# Substitutions in a minibinder against a NUDIX hydrolase

NUDIX hydrolase target: MPDRTPSAPKKSDYLHTVDLCVLFYCRDSQSLQILLHKREAEPFQGHWALPGLVVNGAVPDLTLDDAVERLRASDKVNLPLAWIEQVGTVGDAFRDPRCWSSSTFYLAIVAQPPGLNEHQAWFALDSVANGSVRLPFDHNALVAATQERLLSKSLYSSLPLMFLGPEFSAPEATAIFSRVLARPVLKTSTRQRLLKMSEAGHLRETGRKKQGDGGRPQATLENLKPDALYLFDRCFLE

Starting minibinder: MELSQRERLELFYGRILDFAERNFDSDGEAAVRLFELAGDDPDARMIAEHAAWYLARIRGNVEVDPRNRIVTVYAD

The two are predicted to dock like this:
């Protein structure tokens, strides 16, 4: 047996990644979807996973925001984001078989996605969050935490409206709040919230109308502050 | 309560090593076919693959062939 001699501290074998939970509201199916990417490298080559990358100071990633933008611009995502926010950071010795790793993961929203490449697909958010669609690493847990963030923040903020893009109608707002909160919401509760947003300068009536599913054209509102959320005085309870 | 990720890995980690212990050839090698060990359940297959890569990271006597889903364990 070689003698045990104290050695100089070694560099830690460690990775930090950023991962995006990129969400989209599909009007045709009235469902929330999440972007997955088919992994092109081991481990788990050929498996669907969250788009992510390892932070790399040599590229350089000077900040986490730089790594996130490099990911957003890559073939794994390549979509314009209407909203992005950090959900949290997780790390342990078991989640990533490559090494001890951590992930800062993000909620991102795309309002009008362009077409996807052959290594990308939209999956039902609920199916990924509940584990019916199994992802490698701990990605199902990241999706579940992101879904919880989306739901909880939508109780008191305008976050769901980011799914609708810069111009939308009150029925579209009612539908997206209902979908995100996973329950029906009253049309009058929605209109009151939209009115408060308009009074605060977040929304403006466009003077235009758009065809709704029920046939009657619906007045539209324009989002004047696409980089900000409105916070309501009361949680969305109905 | 569901098993933690660590507990799930330890179950398959142990199954890989137990299988190898019973199956070393005359050269001290055992080939563990991950999908035979895990069965047909997609969740079990993913956990087995995770455990194999984790095992290869933490032990010097384990190699993974990801193409064929085979783990080679060398006797120590």
């Amino acid at each position: 047996m070689p003698d045990r001699t104290p050695s100089a501290p070694k560099k830690s074998d460690y990775l930090h990644t950023v991962d995006l939970c990129v969400l989209f509201y599909c009007r045709d199916s009235q469902s929330l979807q999440i972007l997955l990417h088919k992994r092109e490298a081991e481990p788990f080559q050929g498996h669907w996973a969250l788009p992510g990358l390892v932070v790399n100071g040599a590229v350089p990633d000077l900040t986490l925001d730089d790594a996130v933008e490099r990911l957003r611009a890559s073939d794994k995502v390549n979509l314009p984001l209407a909203w992005i926010e950090q959900v949290g950071t997780v790390g342990d010795a078991f989640r990533d078989p490559r090494c001890w790793s951590s992930s800062t993961f993000y909620l991102a929203i795309v309002a009008q996605p362009p077409g996807l490449n052959e290594h990308q697909a939209w999956f039902a958010l609920d199916s990924v969050a509940n584990g019916s669609v199994r992802l490698p690493f701990d990605h199902n847990a990241l999706v579940a935490a992101t879904q919880e963030r989306l739901l909880s923040k939508s109780l008191y903020s305008s976050l769901p409206l980011m799914f609708l893009g810069p111009e939308f109608s009150a029925p579209e707002a009612t539908a997206i709040f209902s979908r995100v909160l996973a329950r029906p919401v009253l049309k009058t509760s929605t209109r009151q919230r939209l009115l408060k947003m308009s009074e605060a300068g977040h929304l403006r009536e466009t003077g235009r109308k758009k065809q709704g599913d029920g046939g009657r054209p619906q007045a539209t509102l324009e989002n004047l502050k696409p980089d900000a959320l409105y916070l309501f005085d009361r949680c969305f309870l109905e | 309560m569901e098993l933690s990720q660590r507990e799930r890995l330890e179950l398959f980690y142990g199954r890989i090593l137990d299988f190898a212990e019973r199956n070393f050839d005359s050269d001290g090698e055992a080939a563990v076919r991950l999908f035979e060990l895990a069965g047909d359940d997609p969740d079990a297959r993913m956990i087995a693959e995770h455990a194999a890569w984790y095992l290869a990271r933490i032990r010097g006597n384990v190699e993974v062939d990801p193409r064929n889903r085979i783990v080679t364990v060398y006797a120590d």

All structures and changes in binding described here are predicted, not measured.

1. The first variant changes glutamine 5 to tyrosine and arginine 57 to lysine. Gln5 only grazes the target, while Arg57 hydrogen-bonds to the target backbone at Ala93, Asp96 and Cys99. The pair seems to hurt predicted binding and is dropped. No reliable pose emerges, but lysine may be unable to bridge several backbone groups as arginine does.

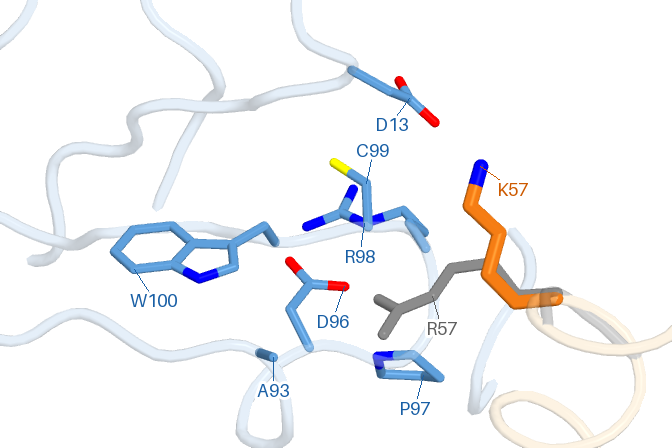
Arginine 57 (gray) to lysine (orange), overlaid on the parent pose near target Ala93, Asp96 and Cys99 (blue). Here and below, any dashes link polar atoms that lie close in one sampled model; the text follows the consensus of the predictions, so the two can differ.

2. This variant changes glutamate 49 to arginine and tyrosine 54 to lysine. Glu49 rests on target Phe44, near the like charge of target Glu42, and Tyr54 meets target Phe94. After these substitutions, the binder is expected to lose affinity relative to the parent sequence. Its placement is uncertain, though lysine plausibly sacrifices aromatic packing.

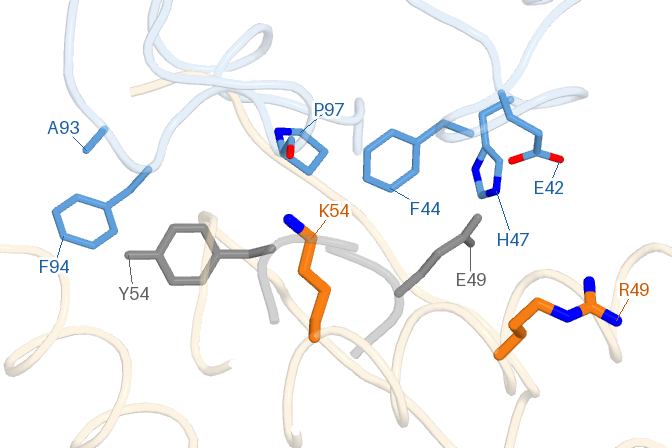
Glutamate 49 to arginine and tyrosine 54 to lysine, overlaid on the parent pose near target Glu42, Phe44 and Phe94.

3. Arginine 8 to tyrosine, at a position without steady target contact, accompanies glutamate 49 to arginine, beside target Glu42 and Phe44. It seems that the pair is unfavorable to predicted binding. No dependable pose results. Both Arg49 variants fall behind, suggesting that a nearby target acid is not enough reason to reverse this charge.

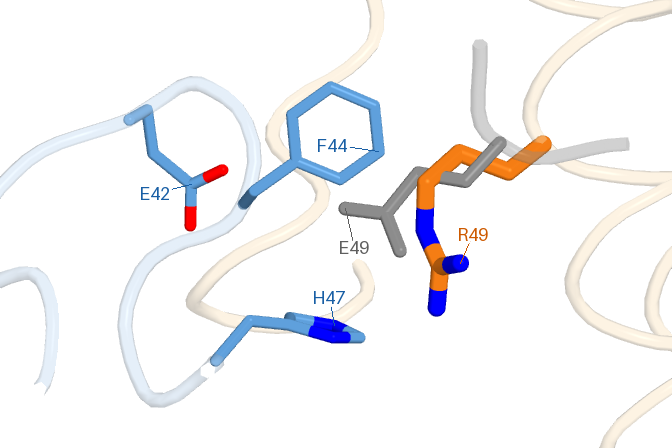
Glutamate 49 to arginine, overlaid on the parent pose near target Glu42, Phe44 and His47.

4. The substitutions are histidine 50 to leucine and tyrosine 54 to leucine. His50 lies against target Phe44, Arg95 and Pro97 and hydrogen-bonds to the backbone of target Phe94, a residue Tyr54 also touches. The change appears to weaken modelled binding. The pose is unresolved; leucine offers neither a ring nor a side-chain hydrogen bond, so hydrophobicity alone may not suffice.

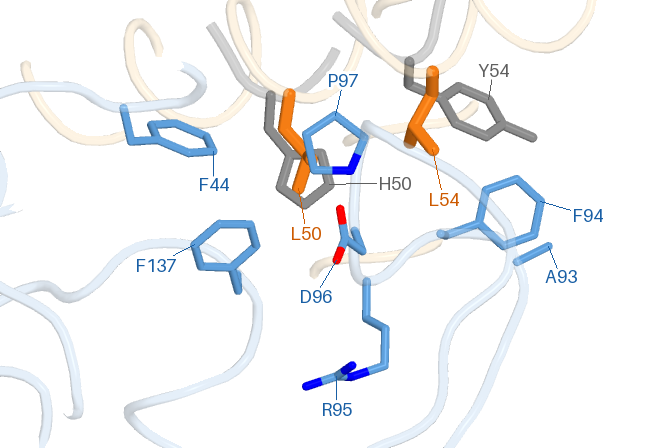
Histidine 50 and tyrosine 54 to leucine, near target Phe44, Phe94, Arg95 and Pro97.

5. This variant changes arginine 6 to lysine and arginine 57 to histidine. Arg6 leans on target Phe94, and Arg57 bonds to the backbone of the same loop. The binder is then predicted to have lower affinity than the parent sequence. It cannot be placed reliably, perhaps because histidine is too short to keep those bonds.

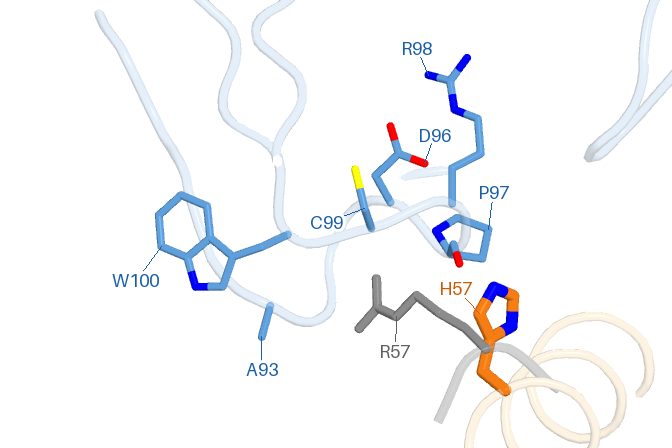
Arginine 57 to histidine, overlaid on the parent pose near target Ala93, Asp96 and Cys99.

6. Glutamine 5 to leucine comes with proline 66 to methionine. Gln5 brushes target Arg95, Phe137 and Asp138, and Pro66 touches target Glu42. It seems that the pair favors predicted binding, and this becomes the parent sequence. Leu5 settles against target Asp138, Met66 has no steady contact, and binder Trp53 loses its packing with target Glu42 and Pro43. Closer packing at position 5 may explain the gain, but neither substitution is tested alone.

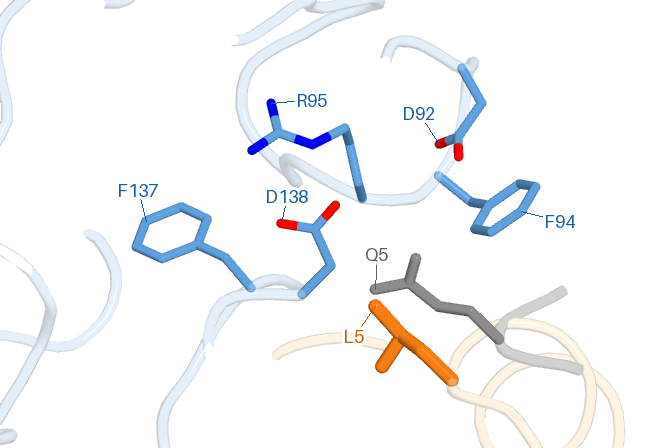
Glutamine 5 to leucine, near target Arg95, Phe137 and Asp138.

7. The substitutions are tyrosine 54 to phenylalanine and arginine 57 to histidine. Tyr54 touches target Phe94, and Arg57 now bonds to the target backbone at Ala93, Asp96 and Pro97. The pair seems to hurt predicted binding badly. Without a trustworthy pose, loss of the arginine's bonds and of the tyrosine hydroxyl both remain possible causes.

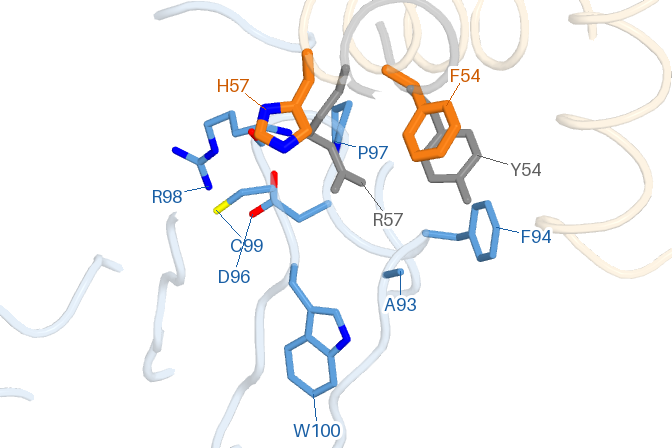
Tyrosine 54 to phenylalanine and arginine 57 to histidine, near target Phe94, Asp96 and Pro97.

8. This variant changes glutamate 21 to arginine and arginine 57 to histidine. Glu21 has no steady target contact, whereas Arg57 holds the target loop's backbone. After these substitutions, a large loss of affinity is expected. No clear pose forms, and the recurring His57 suggests that giving up those backbone bonds is costly.

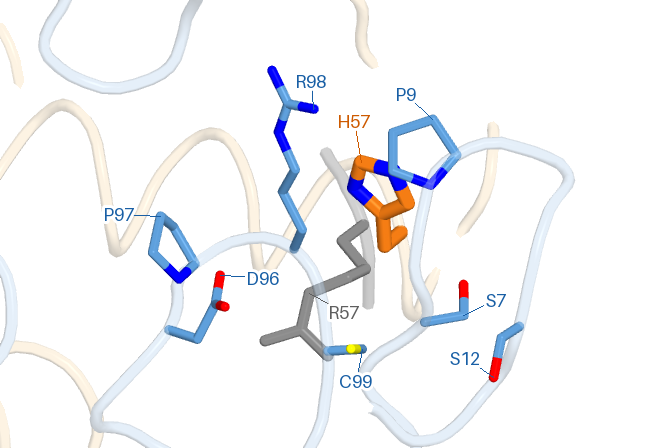
Arginine 57 to histidine, near target Asp96, Pro97, Arg98 and Cys99.

9. Arginine 57 to histidine comes with isoleucine 58 to arginine. Arg57 bonds to the target loop's backbone, while Ile58 has no steady contact. It seems that the pair is strongly favorable to predicted binding, and it enters the parent sequence. Arg58 hydrogen-bonds to the backbone of target Ala93 and Pro97 and touches target Cys99, while His57 rests on target Arg98. Binder Trp53 regains target Glu42 and Pro43, hydrogen-bonding to the former, although binder Leu5 leaves target Asp138. Arg58 probably takes over the old arginine's role, which would explain why His57 is tolerated here.

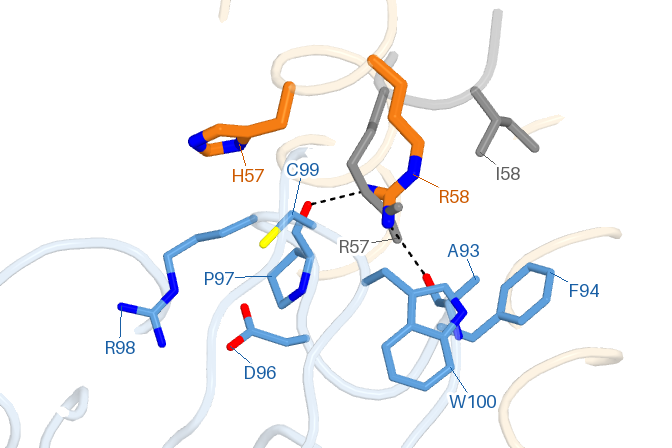
Arginine 57 to histidine and isoleucine 58 to arginine, near target Ala93, Pro97, Arg98 and Cys99.

10. The substitutions are glutamate 49 to tyrosine and tryptophan 53 to methionine. Glu49 touches target Phe44 and now hydrogen-bonds to target His47; Trp53 covers target Glu42, Pro43 and Pro97. The change appears to weaken modelled binding greatly. Both new residues meet target Phe44, and Met53 keeps the two prolines, but the hydrogen bonds to target His47 and Glu42 disappear. Packing alone probably cannot replace them.

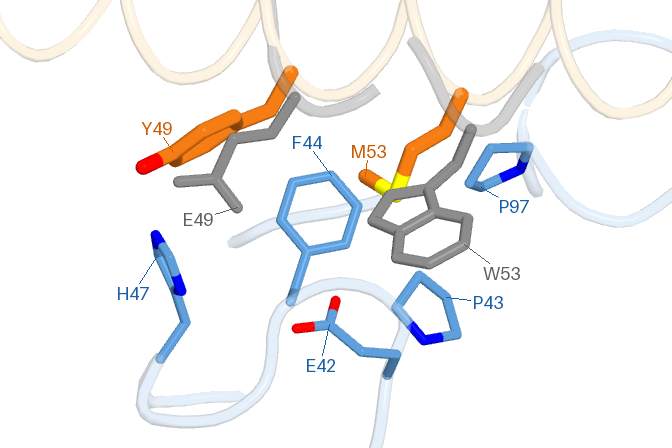
Glutamate 49 to tyrosine and tryptophan 53 to methionine, near target Glu42, Pro43, Phe44 and His47.

11. This variant changes glutamate 10 to tyrosine and glutamate 49 to alanine. Glu10 skims target Phe94, and Glu49 engages target Phe44 and His47. The binder is then expected to fall far below the parent sequence in affinity. The pose is uncertain, but alanine cannot keep the bond to target His47, which may contribute.

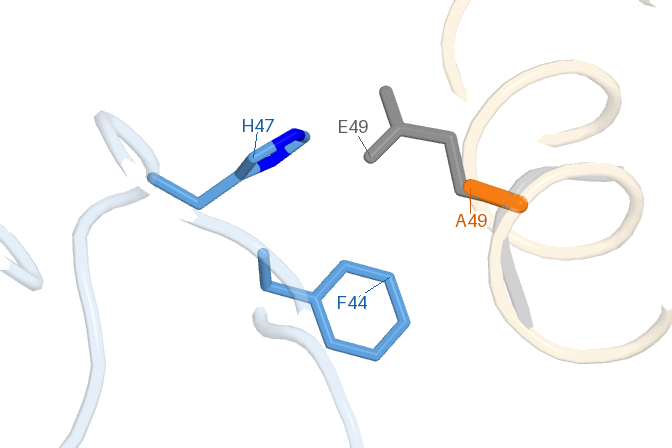
Glutamate 49 to alanine, overlaid on the parent pose near target Phe44 and His47.

12. Tyrosine 54 to phenylalanine comes with glycine 60 to aspartate. Tyr54 lies against target Phe94 and Pro97, and Gly60 has no steady contact. It seems that the pair is very unfavorable to predicted binding. There is no reliable pose, and the parent's contacts do not explain the loss, since phenylalanine keeps the ring.

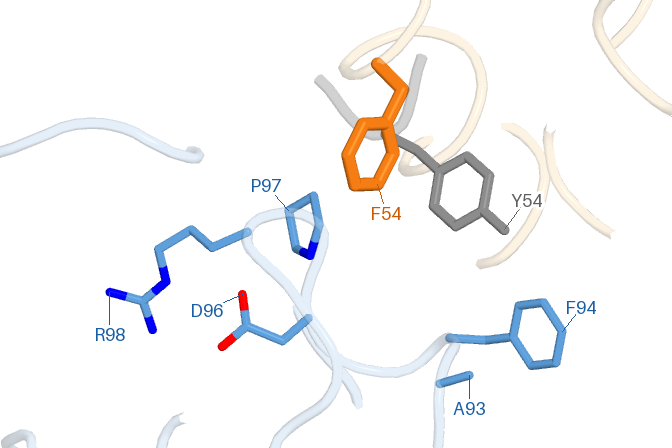
Tyrosine 54 to phenylalanine, near target Phe94 and Pro97.

13. The substitutions are isoleucine 47 to aspartate, in the binder's third helix, and tyrosine 74 to arginine, in its third strand. Neither old residue steadily touches the target. The pair seems to help predicted binding and is carried forward. Asp47 just reaches target Arg134, Arg74 makes no steady contact, and binder Leu5 gains target Arg95. Charge attraction at Asp47 is a plausible cause, though it is not isolated.

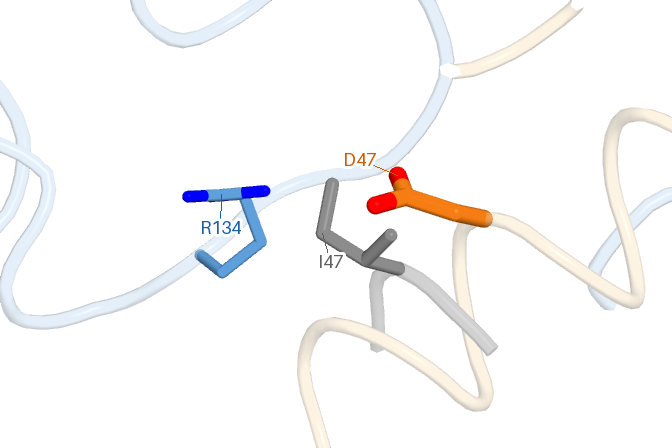
Isoleucine 47 to aspartate, near target Arg134.

14. This variant changes leucine 9 to isoleucine and glutamate 49 to glutamine. Leu9 touches target Phe94, and Glu49 engages target Phe44 and His47. After these substitutions, affinity is predicted to drop. Ile9 keeps its contact, but Gln49 only brushes its partners, and packing shifts elsewhere. The lost hydrogen bond to target His47 may outweigh any relief of repulsion from target Glu42.

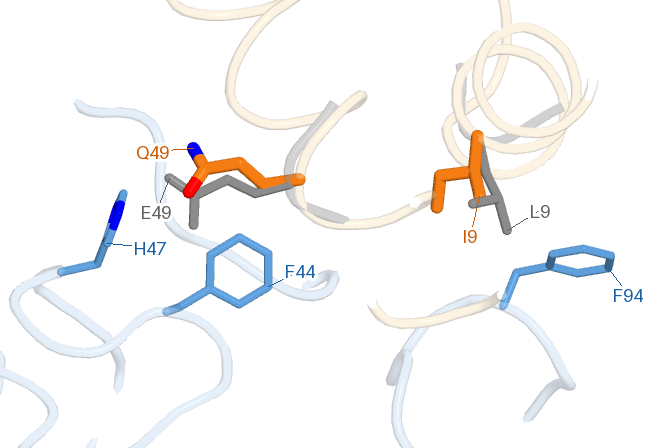
Leucine 9 to isoleucine and glutamate 49 to glutamine, near target Phe44, His47 and Phe94.

15. Glutamate 36 to aspartate, in the second helix, comes with glycine 60 to aspartate, in a loop. Neither old residue has steady target contact. It seems that the pair favors modelled binding, and it joins the parent sequence. Asp60 meets target Lys10, plausibly helped by their opposite charges, while Asp36 finds no steady partner and binder Arg58 rests on target Cys99. Asp60 is tolerated here, which casts suspicion on Phe54 in variant 12.

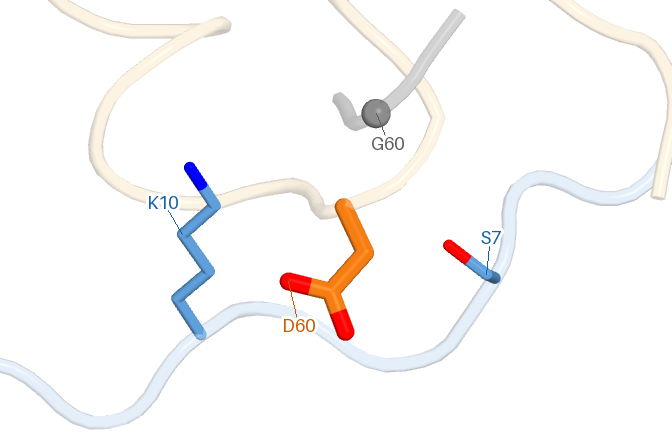
Glycine 60 to aspartate, near target Ser7 and Lys10.

16. The substitutions are arginine 6 to tryptophan and histidine 57 to glutamate. Arg6 touches target Phe94, and His57 touches target Arg98. The pair appears to hurt predicted binding and is dropped. Both contacts persist and Trp6 adds target Pro6, but the binder shifts. Its Arg8 gains target Arg134, while its Trp53 loses the bond to target Glu42, and its Tyr54 and Arg58 lose packing with target Pro97 and Cys99, respectively. That disturbance may explain the decline.

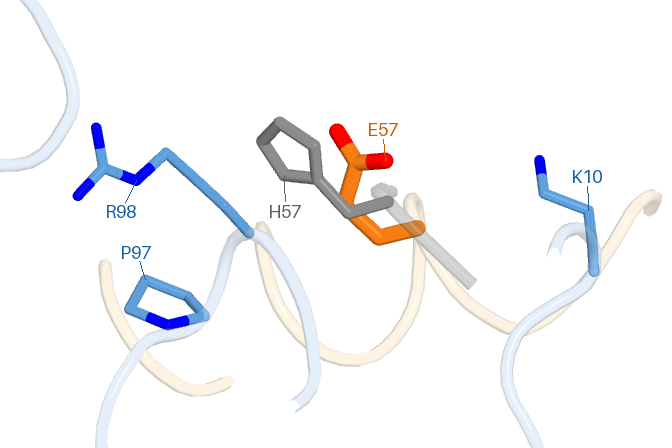
Histidine 57 to glutamate, near target Lys10, Pro97 and Arg98.

The best design is variant 15, which also carries the substitutions of variants 6, 9 and 13 and is predicted to bind far better than the start.

Final sequence: MELSLRERLELFYGRILDFAERNFDSDGEAAVRLFDLAGDDPDARMDAEHAAWYLAHRRDNVEVDMRNRIVTVRAD

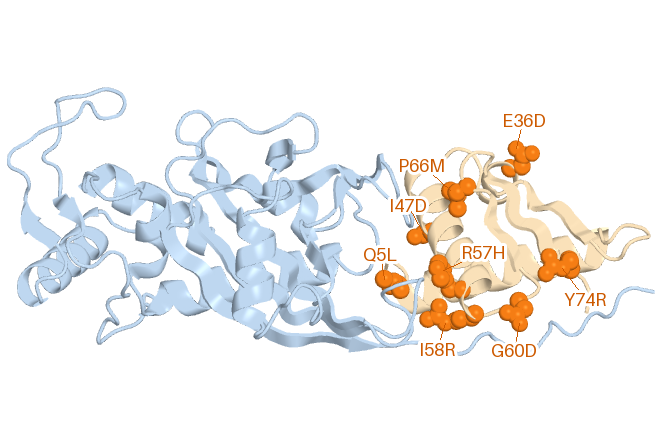
The final complex, with the target pale blue, the binder pale orange and side chains that differ from the start as orange spheres.

The predictions favor an interface carried by the binder's third helix. Hydrophobic Met46 sits among target Phe44, His47, Leu135 and Pro136. Glu49, His50 and Trp53 combine packing with hydrogen bonds to target His47, the Phe94 backbone and Glu42, respectively. Tyr54 covers target Phe94 and Pro97, and an arginine reaches that loop's backbone, best from position 58 with histidine at 57. From the first helix, Leu5 meets target Arg95 and Asp138, while Arg6 and Leu9 rest on target Phe94. The favored design also sets acids beside basic residues: Asp47 ends up salt-bridged to target Arg134, and Asp60 lies against target Lys10.

The predictions disfavor removing the loop-binding arginine without a replacement, substituting Glu49 despite its like-charged neighbor, and exchanging the polar aromatic residues at 50, 53 and 54, even tyrosine for phenylalanine. Because all substitutions come in pairs, these single-position preferences remain inferences.